Researcher: The target is a BTB domain-containing protein from Cellia, possibly just one domain of it. Where does our antibody Fv sit?

Target: MCKGFHSLQRDGQMVDVTIAAGGKIFKAHKLVLSVCSPYFQKIFLEHPSQHPILFMTDVNSHHMAGLLDFMYSGQVNVKYEDLPNFLKVAEALQVKGLHGEVGSLPVRTRRR

Starting Fv: VH: EVQLQQSGAELVKPGASVKLSCTSSGFTISRYFIQWVKQRPEEGLEWIGRIHSGIGYTKYDPKFQGKATITVDTSSNTAYLQLNSLTSEDTALYYCTRGTRKKGVLFAYWGQGTLVTVSA VL: DIQMTQSPASLSASVGETVTITCRASGNIDGYLSWFQQKQGKSPQLLVYSASNLADGVPSRFSGSGSGTQYSLKINSLQPEDFGTYYCQHYVILPFTFGGGTKLEIK

Modeller: On a patch of helices and loops, including the helix carrying Glu91 and the stretch following Gln94. Structures and binding effects here are inferred by computation, not observed. Numbering is sequential along each chain. HC and LC mark the antibody's heavy and light chains; unmarked residues are the target's.

Researcher: Does HC R31E + HC G104R + LC I93L gain or lose affinity?

Modeller: It gains predicted affinity and becomes the parent sequence. HC Gly104 had no stable contact, whereas arginine reaches Glu101 and hydrogen-bonds with Ser104 and the Gly74 backbone. LC Leu93 keeps isoleucine's contacts with Gln94 and Lys96, adding Pro38 and His99. HC position 31 loses a faint touch on Gly103. No substitution can be credited individually.

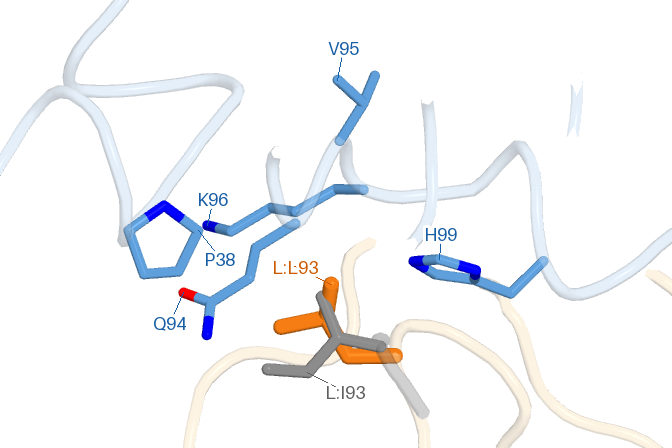
LC I93L near Pro38, Gln94, Lys96 and His99, with the old side chain gray, the new orange and target residues blue. Dashes in these pictures mark polar contacts in a single prediction; some don't hold up in repeat predictions, and the text doesn't count them.

Researcher: Say whether HC H52F raises binding.

Modeller: It doesn't; predicted binding is flat, so the parent sequence stays. In CDR-H2, phenylalanine rests against Tyr80 and Leu83, where histidine had no lasting contact, but the added hydrophobic contact brings no net benefit.

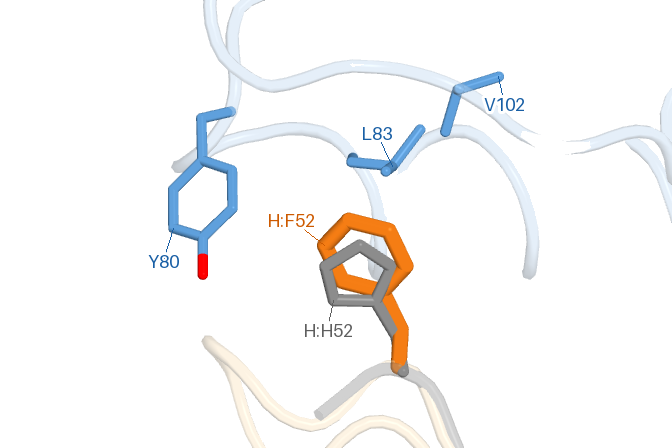
HC H52F near Tyr80, Leu83 and Val102.

Researcher: Briefly: HC Y32F and binding?

Modeller: It improves predicted binding and is carried forward. Tyrosine at this CDR-H1 position made no consistent contact; phenylalanine lies against Ser104, which HC Arg104 stops leaning on. HC Tyr57 gains contact with His99, and HC Leu106 with Val102. Dropping the hydroxyl may let the ring settle closer.

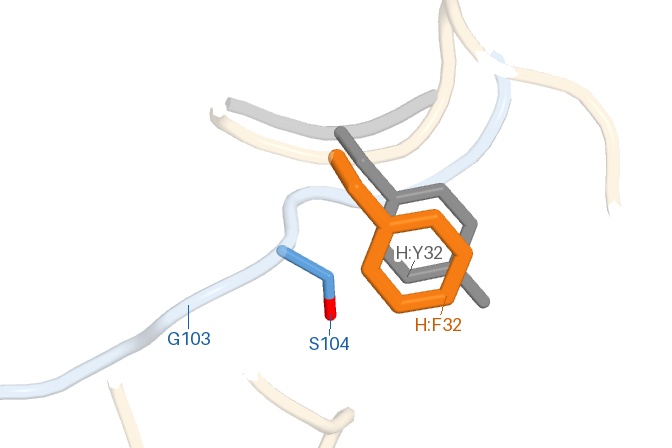
HC Y32F near Gly103 and Ser104.

Researcher: How does HC E31V + HC R50Q + LC L93Y look?

Modeller: Very poor; predicted binding deteriorates sharply, and the mutant has no reliable placement. In the parent sequence, HC Glu31 touches Val107, HC Arg50 hydrogen-bonds to the His99 backbone, and LC Leu93 nestles among Pro38, Gln94 and Lys96. Glutamine may be too short or tyrosine too bulky, but the effects are inseparable.

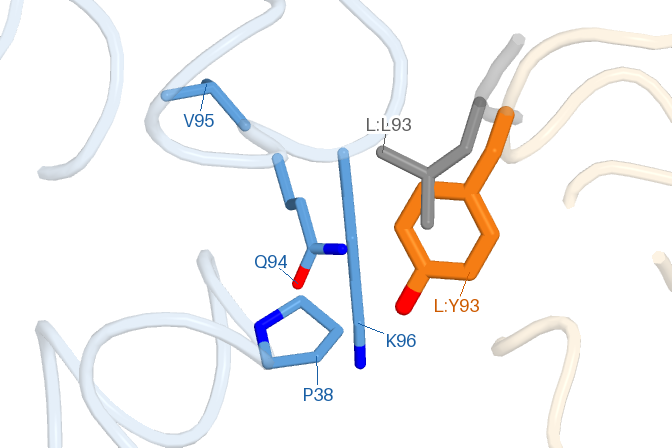
LC L93Y near Pro38, Gln94, Val95 and Lys96.

Researcher: I'm deciding whether to order HC R101I. Better or worse than the parent sequence?

Modeller: Worse; predicted binding drops. In CDR-H3, arginine only grazes Ser104, and isoleucine only grazes Glu101 and Val102. However, the antibody shifts, separating HC Tyr57 from His99 and HC Leu106 from Val102. A branched hydrophobic residue may disturb this loop.

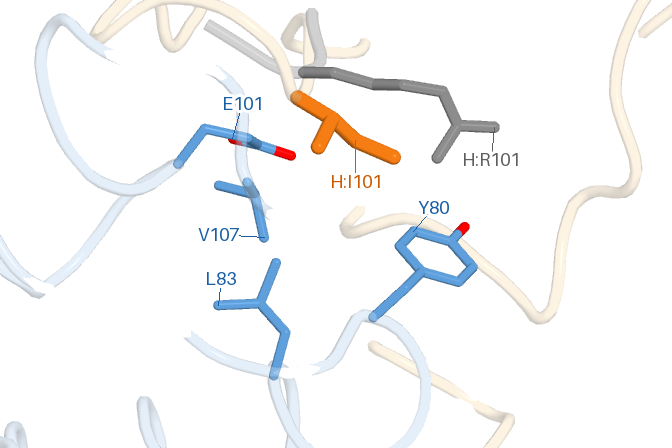
HC R101I with Tyr80, Leu83, Glu101 and Val107.

Researcher: Does HC R104Q + LC V92T + LC L94F gain or lose affinity?

Modeller: Neither; predicted affinity is conserved, and the parent sequence stands. Glutamine replaces the Glu101 salt bridge with a hydrogen bond, and its backbone pairs with Gly100 instead of Glu101. LC Thr92 retains the Lys96 contact and Gly97 backbone bond, while LC Phe94 still covers Glu91 and His99. Each roughly fills its predecessor's role.

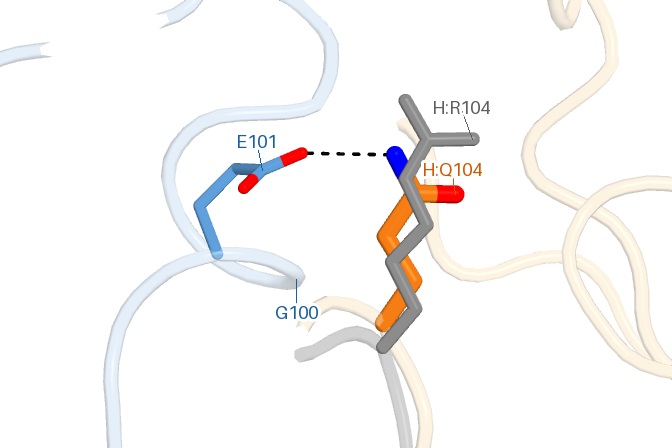
HC R104Q near Gly100 and Glu101.

Researcher: Does HC T100N raise binding?

Modeller: It doesn't; it lowers it in the prediction. Threonine brushes Gly103 and Ser104, while asparagine holds no contact. The HC Tyr57 link to His99 and the HC Leu106 link to Val102 disappear, though others form, suggesting an indirect effect through CDR-H3's shape.

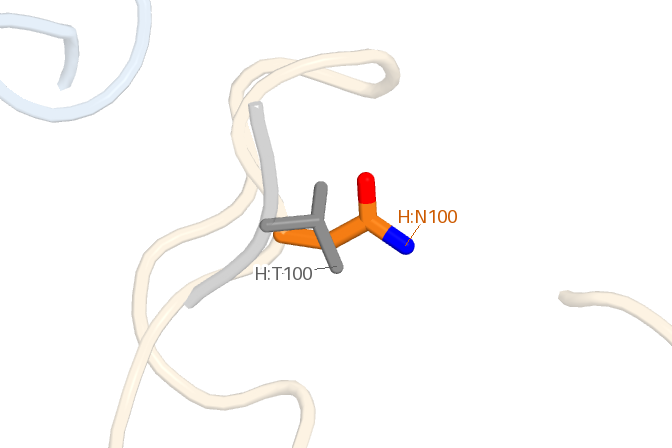
HC T100N, with no target residue close enough to draw.

Researcher: Briefly: HC E31T and binding?

Modeller: It impairs predicted binding. Glutamate reaches Val107, but threonine, perhaps too short, finds no steady partner. HC Tyr57 also trades His99 for Pro84.

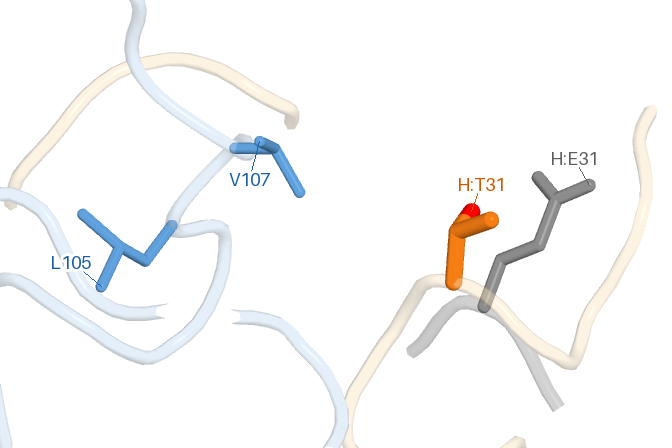
HC E31T near Leu105 and Val107.

Researcher: How does HC T100S + HC R101S + LC N28D look?

Modeller: Unremarkable, with predicted binding unchanged, so it isn't kept. The HC residues skim the region around Ser104 before and after, and LC position 28 stays at the fringe of Lys96, with no salt bridge from aspartate. Small polar residues seem tolerable at both CDR-H3 positions, at least in this combination.

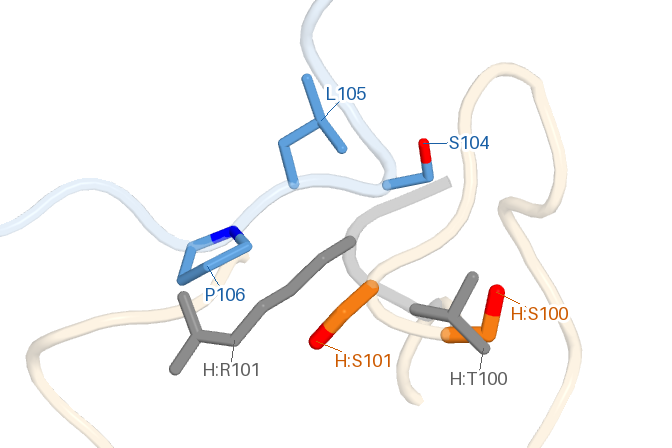
HC T100S + HC R101S near Ser104, Leu105 and Pro106.

Researcher: Suppose I order HC H52G. Does it bind better or worse?

Modeller: Better; predicted binding improves, making this the parent sequence. Histidine lightly touches Tyr80 and Leu105, and glycine only Leu105. HC Phe33 gains contact with Gly103, while HC Tyr57 loses some with His99. Removing the side chain may make room for the target's loop or relax CDR-H2.

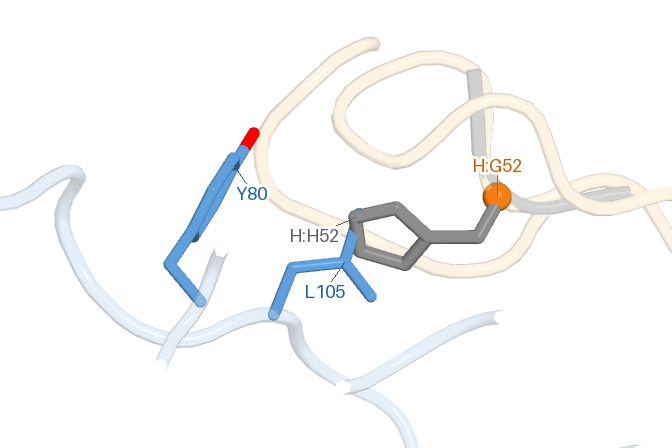
HC H52G near Tyr80 and Leu105.

Researcher: Does HC F32Y + LC Y32G + LC Y91Q gain or lose affinity?

Modeller: It loses a great deal of predicted affinity. LC Tyr32 covers Gly97, Gly100 and Glu101 and hydrogen-bonds to Glu101; glycine does none of this. LC Tyr91 lies against Gly100, whereas glutamine merely brushes His99. HC position 32 moves from Ser104 to Glu101, and bonds to the His99, Gly103 and Leu105 backbones vanish. Glycines expose backbone that flat rings cover well, so losing the LC rings plausibly hurts, though no substitution is isolated.

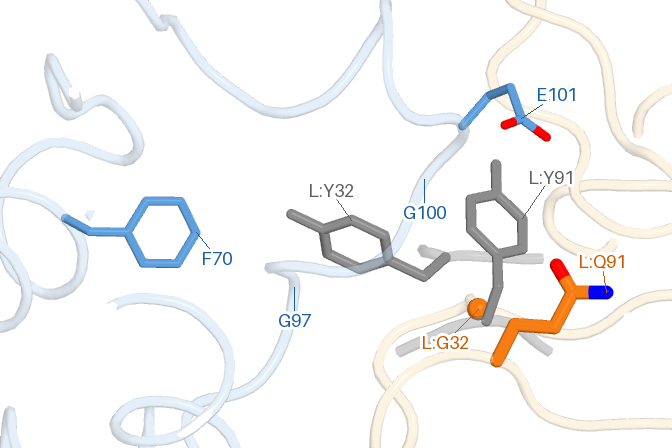
LC Y32G + LC Y91Q near Phe70, Gly97, Gly100 and Glu101.

Researcher: Say whether LC G31S raises binding.

Modeller: It doesn't; modelled binding is flat, and glycine stays. Neither residue engages the target from this CDR-L1 position.

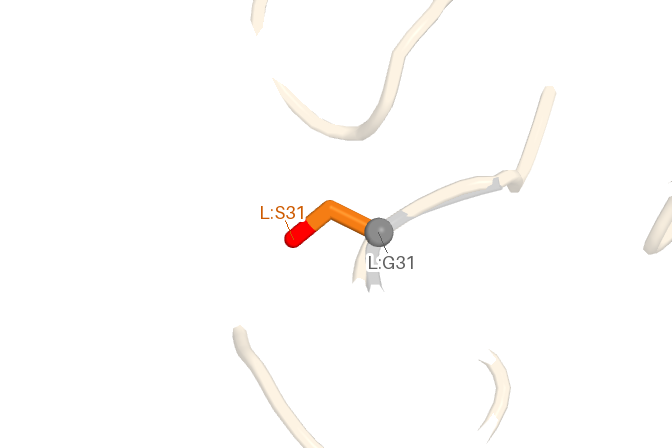
LC G31S, with no target residue close enough to draw.

Researcher: Briefly: HC R104K and binding?

Modeller: No predicted effect, so arginine stays. Lysine keeps the salt bridge and contact with Glu101, though the backbone bond goes. Together with the glutamine mutant, this suggests several long polar side chains can serve.

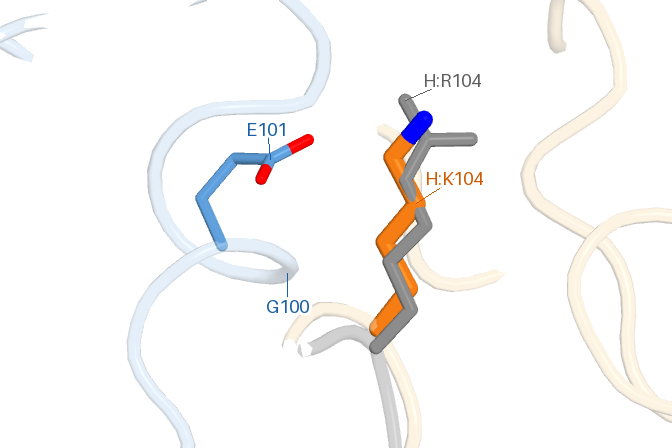
HC R104K near Gly100 and Glu101.

Researcher: How does LC L94P look?

Modeller: Very poor; predicted binding falls steeply. Leucine in CDR-L3 spans Glu91 and His99, but proline reaches only Glu91. The antibody shifts, and CDR-H1 loses its hold on Gly103, Ser104 and Leu105. Since phenylalanine kept both contacts, proline's short reach or rigid backbone is the likely cause.

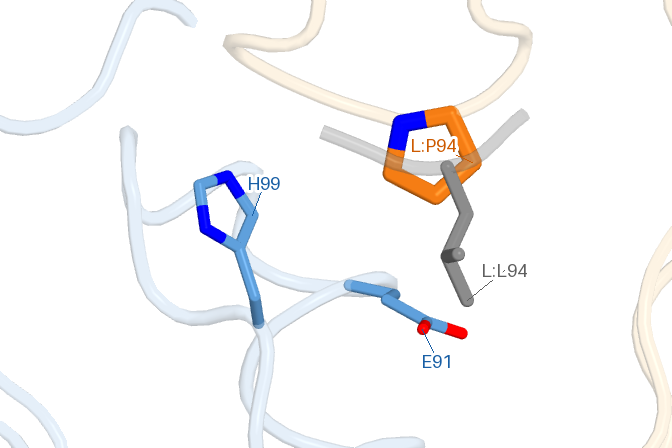
LC L94P near Glu91 and His99.

Researcher: And if I order HC G52N, is it better or worse?

Modeller: Far worse; predicted binding drops heavily. Glycine sits lightly by Leu105, whereas asparagine meets Pro84 in a shifted complex. HC Arg50 gains a salt bridge with Glu91, but CDR-H1 again loses Gly103, Ser104 and Leu105. Histidine and phenylalanine were comparable earlier, so size alone explains little; the absence of a side chain seems to matter.

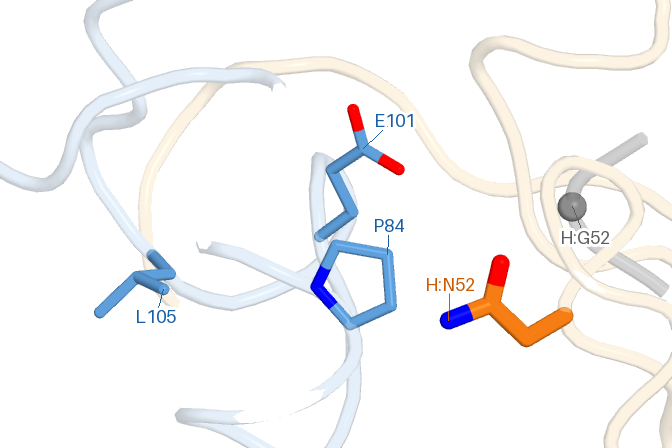
HC G52N near Pro84, Glu101 and Leu105.

Researcher: Which design is best overall?

Modeller: The one carrying HC R31E + HC Y32F + HC H52G + HC G104R + LC I93L. Its predicted binding is far better than the start's, with a confidently modelled interface.

Final Fv: VH: EVQLQQSGAELVKPGASVKLSCTSSGFTISEFFIQWVKQRPEEGLEWIGRIGSGIGYTKYDPKFQGKATITVDTSSNTAYLQLNSLTSEDTALYYCTRGTRKKRVLFAYWGQGTLVTVSA VL: DIQMTQSPASLSASVGETVTITCRASGNIDGYLSWFQQKQGKSPQLLVYSASNLADGVPSRFSGSGSGTQYSLKINSLQPEDFGTYYCQHYVLLPFTFGGGTKLEIK

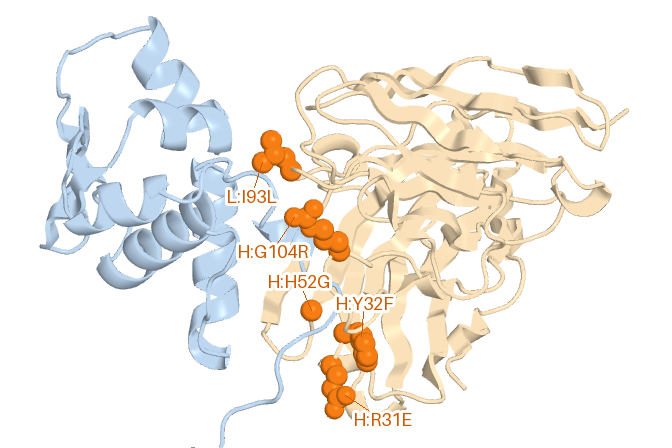
The final complex, with the target pale blue, the binder pale orange and side chains differing from the start as orange spheres.

Researcher: What does this target want from a binder?

Modeller: The predictions favor close backbone contact along its loop. HC Glu31 and HC Phe33 pair with the Leu105 and Gly103 backbones, HC Phe32 meets Ser104, and glycine suits HC position 52. HC Arg50 bonds to the His99 backbone, and a long polar residue at HC position 104 serves Glu101.

They also favor keeping LC Tyr32 and LC Tyr91 over the target's glycines, leucine at LC position 93, and a sizeable hydrophobic residue at LC position 94. HC Ile55 and HC Tyr57 cover the helical patch from Tyr80 to Leu87, while HC Lys59 and LC Asp30 form salt bridges with Glu91 and Lys96, although these four are never varied.

The predictions argue against LC Pro94, HC Asn52, HC Thr31, HC Asn100 and HC Ile101, and caution against combinations that remove HC Arg50 or the LC rings.